# Reshaping a nanobody against auracyanin-B

The target is the plastocyanin-like domain of auracyanin-B from Chloroflexus aurantiacus.

Target sequence: AQTVEVRAAPDALAFAQTSLSLPANTVVRLDFVNQNNLGVQHNWVLVNGGDDVAAAVNTAAQNNADALFVPPPDTPNALAWTAMLNAGESGSVTFRTPAPGTYLYICTFPGHYLAGMKGTLTVTP

Starting nanobody, numbered sequentially rather than by an antibody scheme: QLQLVESGGGLVQAGGSMRLSCAASRNIADLFMGWHRQAPGKQRELVAKIEGGKTFYADSVKGRFTISRDNTKNTVYLQMNSLKVEDTAVYYCAALDVAKGKFYWGQGTQVTVSS

This is the structural model for those sequences.
Amino acid sequence: AQTVEVRAAPDALAFAQTSLSLPANTVVRLDFVNQNNLGVQHNWVLVNGGDDVAAAVNTAAQNNADALFVPPPDTPNALAWTAMLNAGESGSVTFRTPAPGTYLYICTFPGHYLAGMKGTLTVTP
Amino acid sequence: QLQLVESGGGLVQAGGSMRLSCAASRNIADLFMGWHRQAPGKQRELVAKIEGGKTFYADSVKGRFTISRDNTKNTVYLQMNSLKVEDTAVYYCAALDVAKGKFYWGQGTQVTVSS
């Protein structure tokens, strides 16, 4: 399986990598490293589309406080996600990349997506 | 608990400048502050933010817009220079209380850039 690492930005509500590229239909392990100086929680959530889809997934996650604002497993268009990580923690998710196209990844901790915490995954043929 | 009121919007010609202000109803020193905009038929987008003294700008406005804050006046500013027709939008002040995980919006101010 192909591996890729994404890190939280050290001093902003942001991913350090805001652009990723992976081949389609490929098993990938994404390692998310939540090392930040703000002391904040983050996760990494891949969504099946752009900002319209990301907003809906984020809303579903906000209704899931008991699971630390991770999107419920049955959330439409949530393709892959890590657990919610404390500052200093790392986590991973293994998934099969979707069809070629562009997809957003976001953080679903309250307020972070709205604050601009997102990136783009380009899936290549 | 937190009210945000934008002012300074209006009509401006392309190439012009405009400064938006956002007055907060309480002390903002511990809040993450930002400006977002929503053009007709588009989704609201982050324009600029200031988090712990560090600033971020959307690529479409970098070099033209400047966010700043005056904590003694509980006010956040957006200085917009070299305005383009595509900057036409309703501009919203936003605040995030990180400790509570609570995001606040202002009511918005219209900026219209004419050619």
């Amino acid at each position: 399986a192909q591996t890729v690492e994404v890190r939280a930005a050290p001093d902003a509500l942001a991913f350090a990598q805001t652009s990723l590229s992976l081949p389609a239909n490929t098993v990938v392990r994404l390692d998310f490293v939540n090392q930040n100086n703000l002391g904040v929680q983050h996760n990494w959530v891949l969504v099946n589309g752009g900002d319209d889809v990301a907003a809906a997934v984020n809303t579903a996650a906000q209704n899931n406080a008991d699971a630390l604002f991770v999107p419920p497993p049955d959330t439409p268009n949530a393709l892959a996600w890590t657990a919610m990580l404390n500052a200093g923690e790392s986590g991973s998710v293994t998934f099969r990349t979707p069809a070629p196209g562009t997809y957003l990844y976001i953080c679903t901790f309250p307020g972070h997506y709205l604050a601009g915490m997102k990136g783009t995954l380009t899936v290549t043929p | 608990q937190l009210q945000l009121v934008e002012s300074g919007g209006g009509l401006v010609q392309a190439g012009g400048s405009m400064r938006l202000s956002c007055a907060a109803s309480r002390n903002i020193a511990d809040l993450f502050m930002g400006w977002h905009r929503q053009a007709p038929g588009k989704q609201r987008e982050l324009v600029a933010k200031i988090e712990g003294g560090k600033t971020f700008y959307a690529d479409s406005v970098k070099g033209r817009f400047t966010i700043s804050r005056d904590n003694t006046k509980n006010t956040v500013y957006l200085q917009m220079n070299s305005l383009k027709v595509e900057d036409t939008a309703v501009y919203y002040c936003a605040a995030l209380d990180v400790a509570k995980g609570k995001f606040y919006w202002g009511q918005g101010t219209q900026v219209t850039v004419s050619s």

Every structure and outcome here is a computed prediction, with nothing measured in the lab.

## CDR1 and CDR2 beside the target's Leu13

What does Glu51→Leu do in the binder's CDR2? It is predicted to weaken binding greatly, so the starting design remains the reference, the best so far and the base for the next trial. Glu51 lies against the target's Leu13 and hydrogen-bonds to its backbone, whereas the leucine version cannot be placed reliably. A pure hydrocarbon may be a poor neighbour for polar backbone groups.

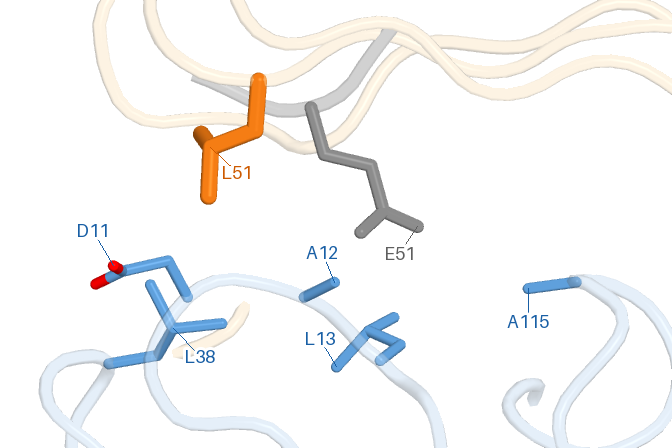
Glu51→Leu near the target's Ala12, Leu13 and Leu38, with the old side chain gray, the new one orange and target residues blue. These views use one predicted model apiece and draw its polar contacts as dashes; a bond that most other predictions lack is treated as absent in the text.

How about a larger ring in CDR1, Phe32→Trp? This is expected to help slightly and becomes the reference. Phenylalanine rests on the target's Leu13, while tryptophan meets its Ala115. The binder's Val98 now contacts Leu13, and its framework His36 gains a hydrogen bond to the backbone of target Leu114. Other contacts disappear, including a bond from binder Gln43 to target Asp52, which may be why the gain is small.

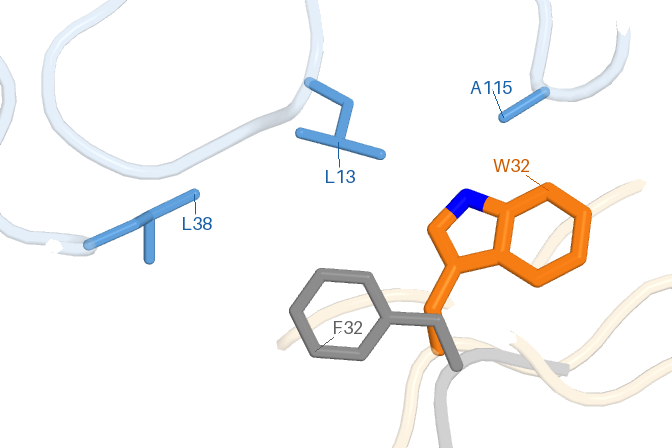
Phe32→Trp with the target's Leu13, Leu38 and Ala115.

## CDR3 and the surrounding loops

What happens with Leu31→Phe/Val98→Phe, in CDR1 and CDR3? The pair ranks worse and is dropped. Position 31 has no lasting contact with either side chain. Val98 sits against the target's Leu13 and Val40 and makes a backbone hydrogen bond to its His112. Phe98 keeps Leu13 and reaches target Leu38, but gives up Val40 and that bond. This trial alone cannot divide the cost between the mutations.

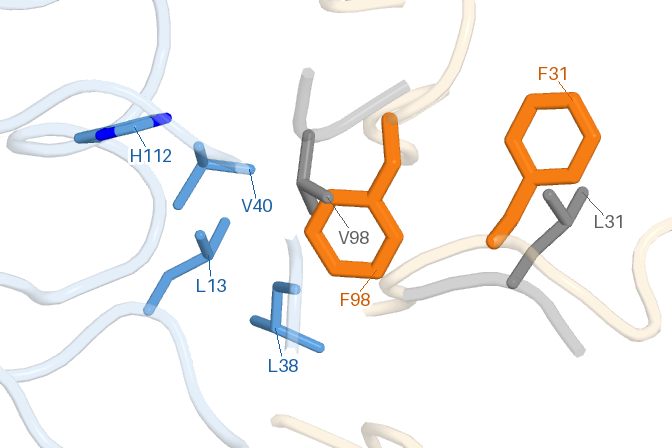
Leu31→Phe/Val98→Phe with the target's Leu13, Leu38, Val40 and His112.

Does Phe56→Lys in CDR2 matter? Predicted binding is about the same, and the reference stands. Phenylalanine has no steady partner on the target, and lysine only grazes the target's Thr18, so the position probably lies too far out for the new charge to count.

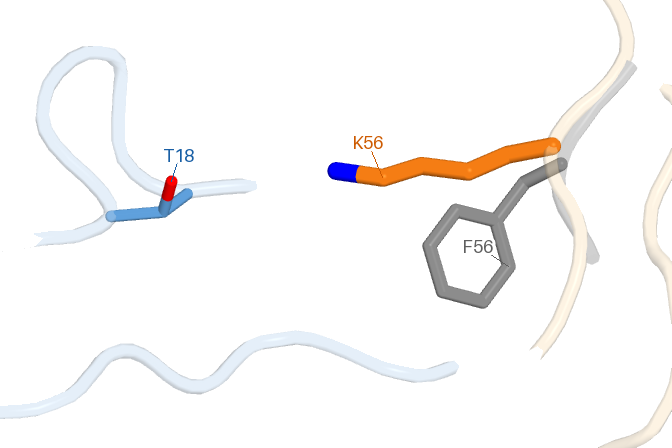
Phe56→Lys beside the target's Thr18.

What does Val98→Phe do alone? It is predicted to bind slightly more weakly and is not kept. The ring still touches the target's Leu13 and Val40, but the bond to its His112 goes, as does the one from binder Lys49 to the Leu13 backbone. New hydrogen bonds from the binder's Trp32 and Gln43 may partly compensate.

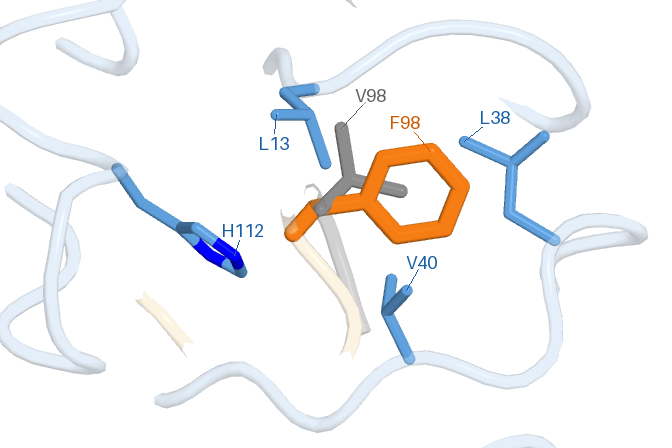
Val98→Phe among the target's Leu13, Leu38, Val40 and His112.

How does Glu51→Met/Gly101→Trp fare? It is expected to hurt, so neither mutation stays. Methionine contacts the target's Leu13 and Leu38 without glutamate's hydrogen bond. In CDR3, tryptophan covers the target's Phe69, Phe109 and Pro110, a region glycine hardly reaches. Meanwhile, binder Val98 loses its hold on target Leu13 and His112. The added surface may come at the expense of the existing fit, though either mutation could be responsible.

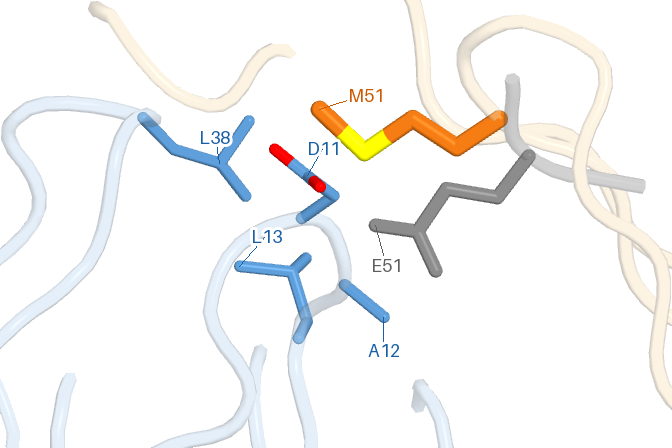
Glu51→Met with the target's Asp11, Ala12, Leu13 and Leu38.

And Trp32→Ile/Ala99→Thr? This pair is predicted to bind worse and is set aside. Isoleucine leans on the target's Leu13 instead of its Ala115, much as the original phenylalanine does. Position 99 only skims the target before and after, and binder Val98 loses its bond to target His112. Removing the large ring is a plausible cause, but it is not isolated here.

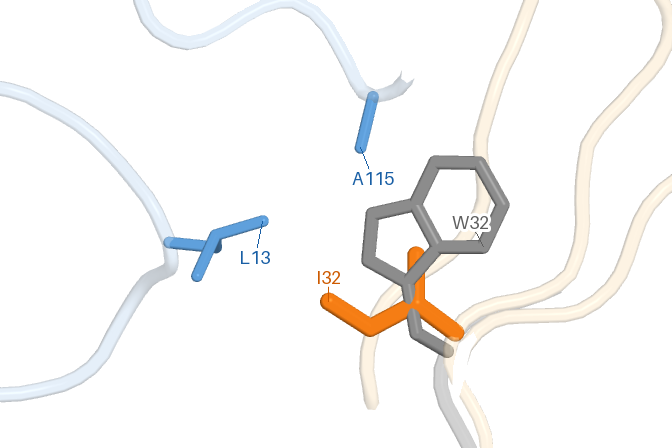
Trp32→Ile with the target's Leu13 and Ala115.

What if bulk moves along CDR3, with Val98→Ala/Gly101→Phe? The design ranks worse, leaving the reference unchanged. Alanine keeps only a faint contact with the target's Val40 and loses its Leu13 and His112, while Phe101 settles against target Phe109. Both trials with an aromatic residue at 101 add contact there without a net benefit, although each carries a second mutation.

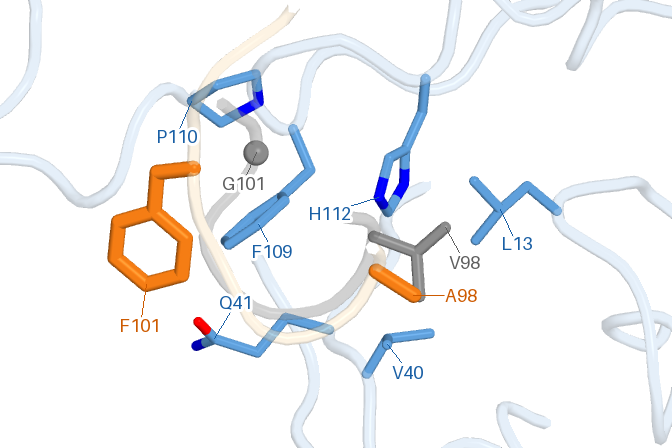
Val98→Ala/Gly101→Phe with the target's Leu13, Val40, Phe109 and His112.

## Around the target's Gly111 to Ala115

What comes of Lys49→Tyr/Gly101→Ile? It is predicted to weaken binding sharply and is discarded. In the reference, CDR2's Lys49 donates hydrogen bonds to the backbone of the target's Leu13 and Ala115, and Gly101 brushes target residues 109 to 111. The mutant has no dependable placement. Crowding by the rigid ring or the branched isoleucine is possible, but there are no new contacts to confirm it.

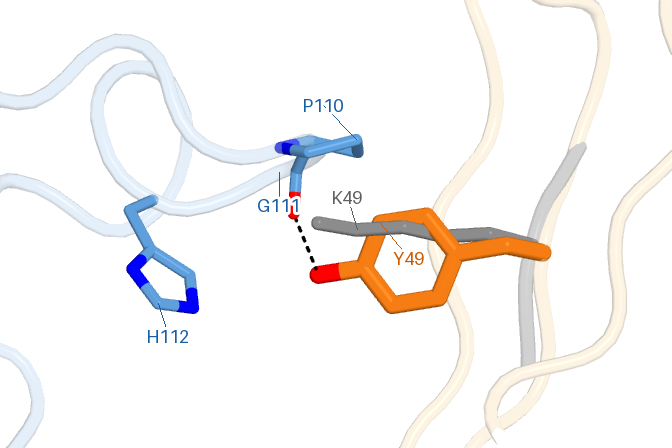
Lys49→Tyr, with the old binder laid onto the new pose, near the target's Pro110, Gly111 and His112.

How does CDR3 respond to Leu96→Ser? The design ranks far worse, so leucine stays. Leu96 lies over the target's Gly111, where the absence of a side chain lets a hydrophobic group come close. The small, polar serine only grazes target Leu13, and binder Val98 loses target Val40 and His112. Leucine may therefore both cover the surface and hold the loop in position.

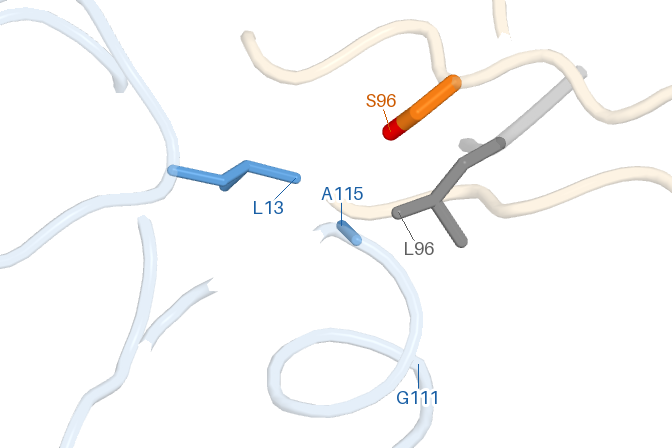
Leu96→Ser with the target's Leu13, Gly111 and Ala115.

What about Phe103→Lys, further along CDR3? It is predicted to bind far more weakly and is not adopted. The phenylalanine ring spans the target's Gly111, Leu114 and Ala115, while the lysine version yields no trustworthy arrangement of the complex. A flexible, charged side chain is probably a poor match for this nonpolar patch.

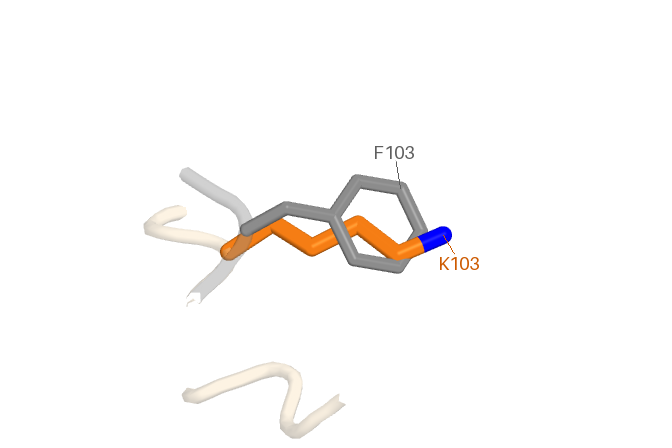
Phe103→Lys, with the old binder laid onto the new pose and no target residue close enough to draw.

## CDR3 across the target's nonpolar surface

What does the polar substitution Val98→Gln do? Predicted binding is essentially unchanged, and valine is retained. Glutamine still touches the target's Leu13 and Val40, perhaps through its methylene groups, but lacks the bond to target His112. Binder Trp32 gains a hydrogen bond to the backbone of target Ala115, which may help balance the exchange.

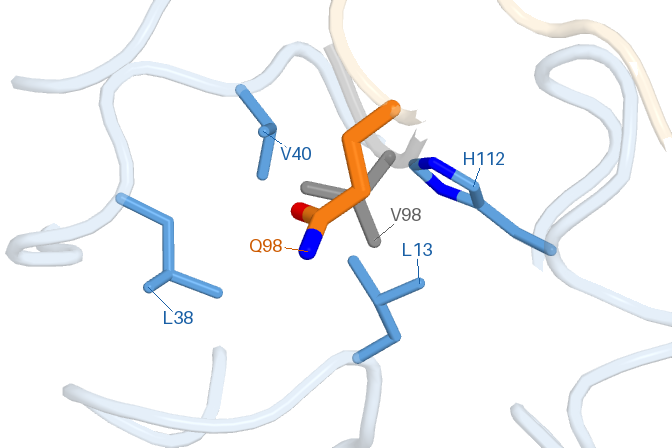
Val98→Gln with the target's Leu13, Leu38, Val40 and His112.

And the much larger Val98→Trp? It is expected to hurt slightly and is left behind. Tryptophan contacts the target's Leu13 and Leu38, giving up valine's links to Val40 and His112. The modest cost suggests that a big ring can find room here but earns nothing for its size.

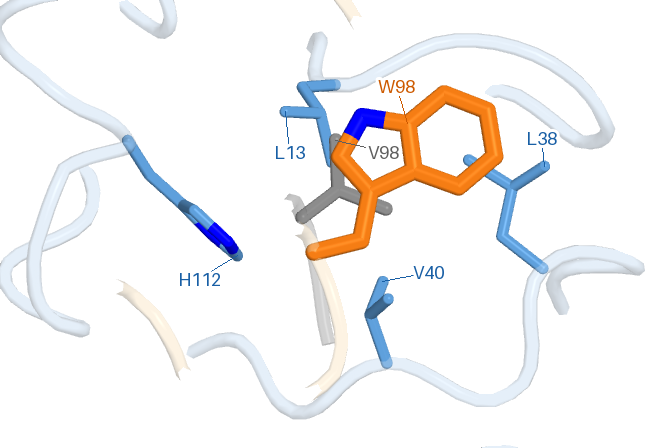
Val98→Trp with the target's Leu13, Leu38, Val40 and His112.

Where does Val98→Tyr land? It ranks about level with the reference, which stays in place. Tyrosine reaches the target's Leu13, Leu38 and Val40 together, without the His112 bond. Unlike the phenylalanine and tryptophan versions, it preserves the bond from binder Lys49 to target Leu13. Glutamine loses that bond at no cost, however, so the contacts do not neatly explain these small differences.

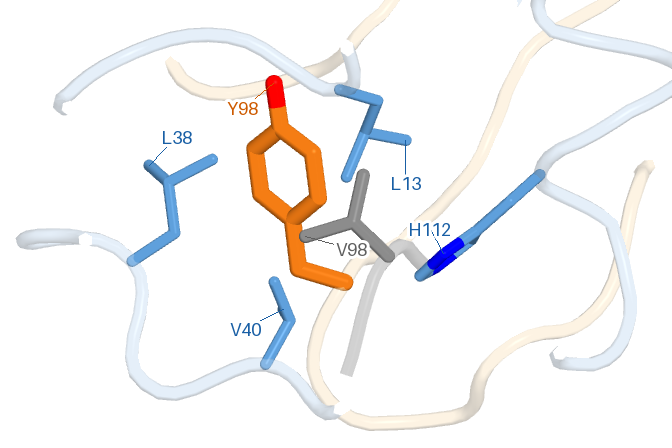
Val98→Tyr with the target's Leu13, Leu38, Val40 and His112.

What of the neighbouring mutations Val98→Phe/Ala99→Thr? Together they make little difference to predicted binding, and neither is carried forward. Of valine's target partners, Phe98 keeps only Leu13, and Thr99 loses alanine's faint contacts. The binder's Leu96 picks up target Leu13 and its Trp32 bonds to the Ala115 backbone, so nearby residues may be absorbing the change.

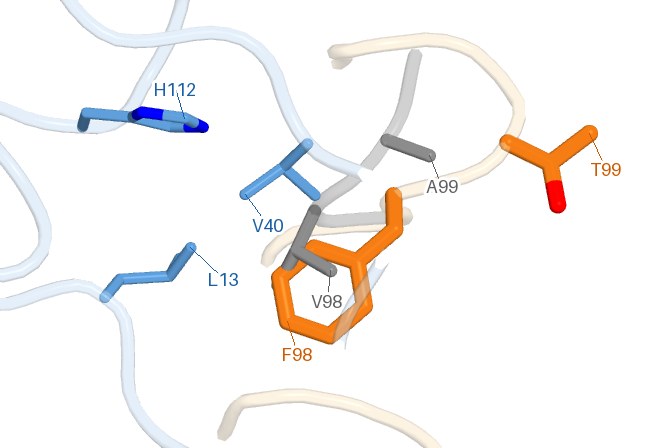
Val98→Phe/Ala99→Thr with the target's Leu13, Val40 and His112.

How does an uncharged polar residue fare at 103, with Phe103→Asn? It is predicted to bind far worse, and phenylalanine remains. Asparagine scarcely reaches the target's Gly111 and Leu114 and leaves its Ala115 altogether. The binder's Lys49 and Val98 also lose hydrogen bonds. Taken with the lysine trial, this suggests that losing the broad nonpolar ring is costly with or without an added charge.

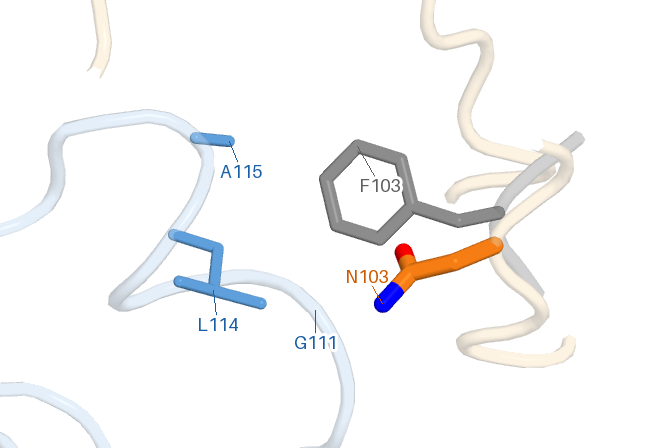
Phe103→Asn with the target's Gly111, Leu114 and Ala115.

## CDR2 and the target's Asp11 to Leu13 loop

What happens with Glu51→His? It is predicted to bind much more tightly and becomes the reference, with Trp32 retained. Glutamate touches the target's Ala12 and bonds to its Leu13 backbone, whereas histidine rests against target Leu38. Binder Lys49 also loses its bond to Leu13, and Phe103 its contact with target Ala115, so those links appear dispensable.

Histidine may suit the site because it offers a flat contact surface while remaining polar, unlike leucine or methionine. It also removes a negative charge near the target's Asp11. Reaching Leu38 may not be the whole explanation, since methionine does so too in its paired trial.

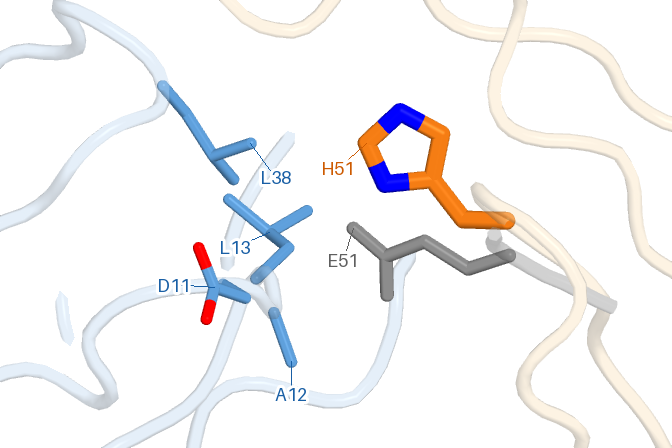
Glu51→His with the target's Asp11, Ala12, Leu13 and Leu38.

With histidine in place, what does Lys49→Ser/Lys54→Asn do? The pair is predicted to strengthen binding slightly, and both mutations are kept. Ser49 gives up lysine's remaining bond, to the backbone of target Ala115, and makes no lasting contact. Asn54 hydrogen-bonds to the backbone of target Asp11, a residue Lys54 only brushes. The short amide may fit this loop better, but neither mutation can be credited alone.

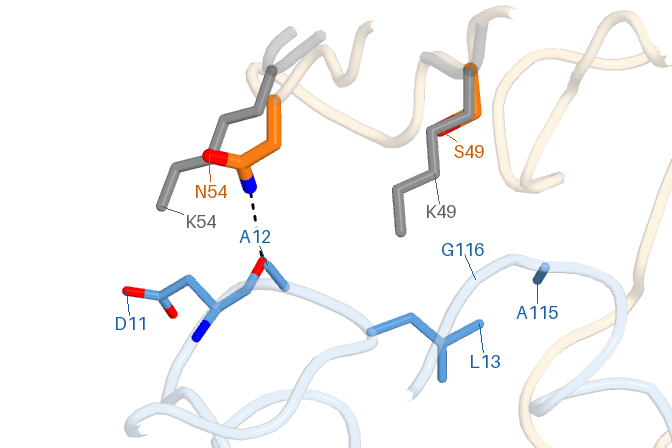
Lys49→Ser/Lys54→Asn with the target's Asp11, Leu13 and Ala115.

## The whole interface

The best design overall carries Phe32→Trp/Lys49→Ser/Glu51→His/Lys54→Asn. It is predicted to bind far better than the starting nanobody, and its interface is modelled with confidence.

Final sequence: QLQLVESGGGLVQAGGSMRLSCAASRNIADLWMGWHRQAPGKQRELVASIHGGNTFYADSVKGRFTISRDNTKNTVYLQMNSLKVEDTAVYYCAALDVAKGKFYWGQGTQVTVSS

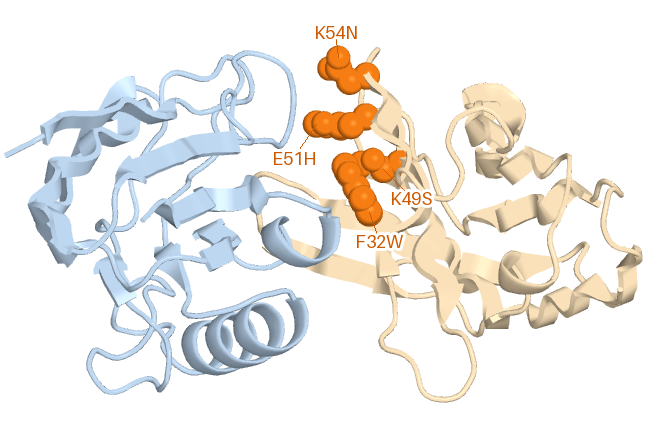
The final complex, with the target pale blue, the binder pale orange and side chains that differ from the start as orange spheres.

For this target, the predictions favor a binder that covers the Gly111 to Ala115 stretch with large nonpolar side chains. The binder's Leu96 and Phe103 appear central, Trp32 adds a small advantage at target Ala115, and framework Trp105 lies against target Leu114. Two more framework residues supply hydrogen bonds: His36 to the target's Leu114 backbone and Gln43 to its Asp52.

In CDR2, the strongest preference is for histidine at 51, a polar ring against target Leu38, with a slight further gain from pairing the small, polar Ser49 and Asn54. Binder position 98 is tolerant: compact valine serves against target Leu13 and Val40, glutamine and tyrosine do about as well, and phenylalanine or tryptophan alone costs a little.

The predictions argue against leucine at binder position 51 and against the polar replacements tried at 96 and 103. Bulky residues at 101 and tyrosine at 49 also deserve caution, although the evidence against them comes only from paired mutations.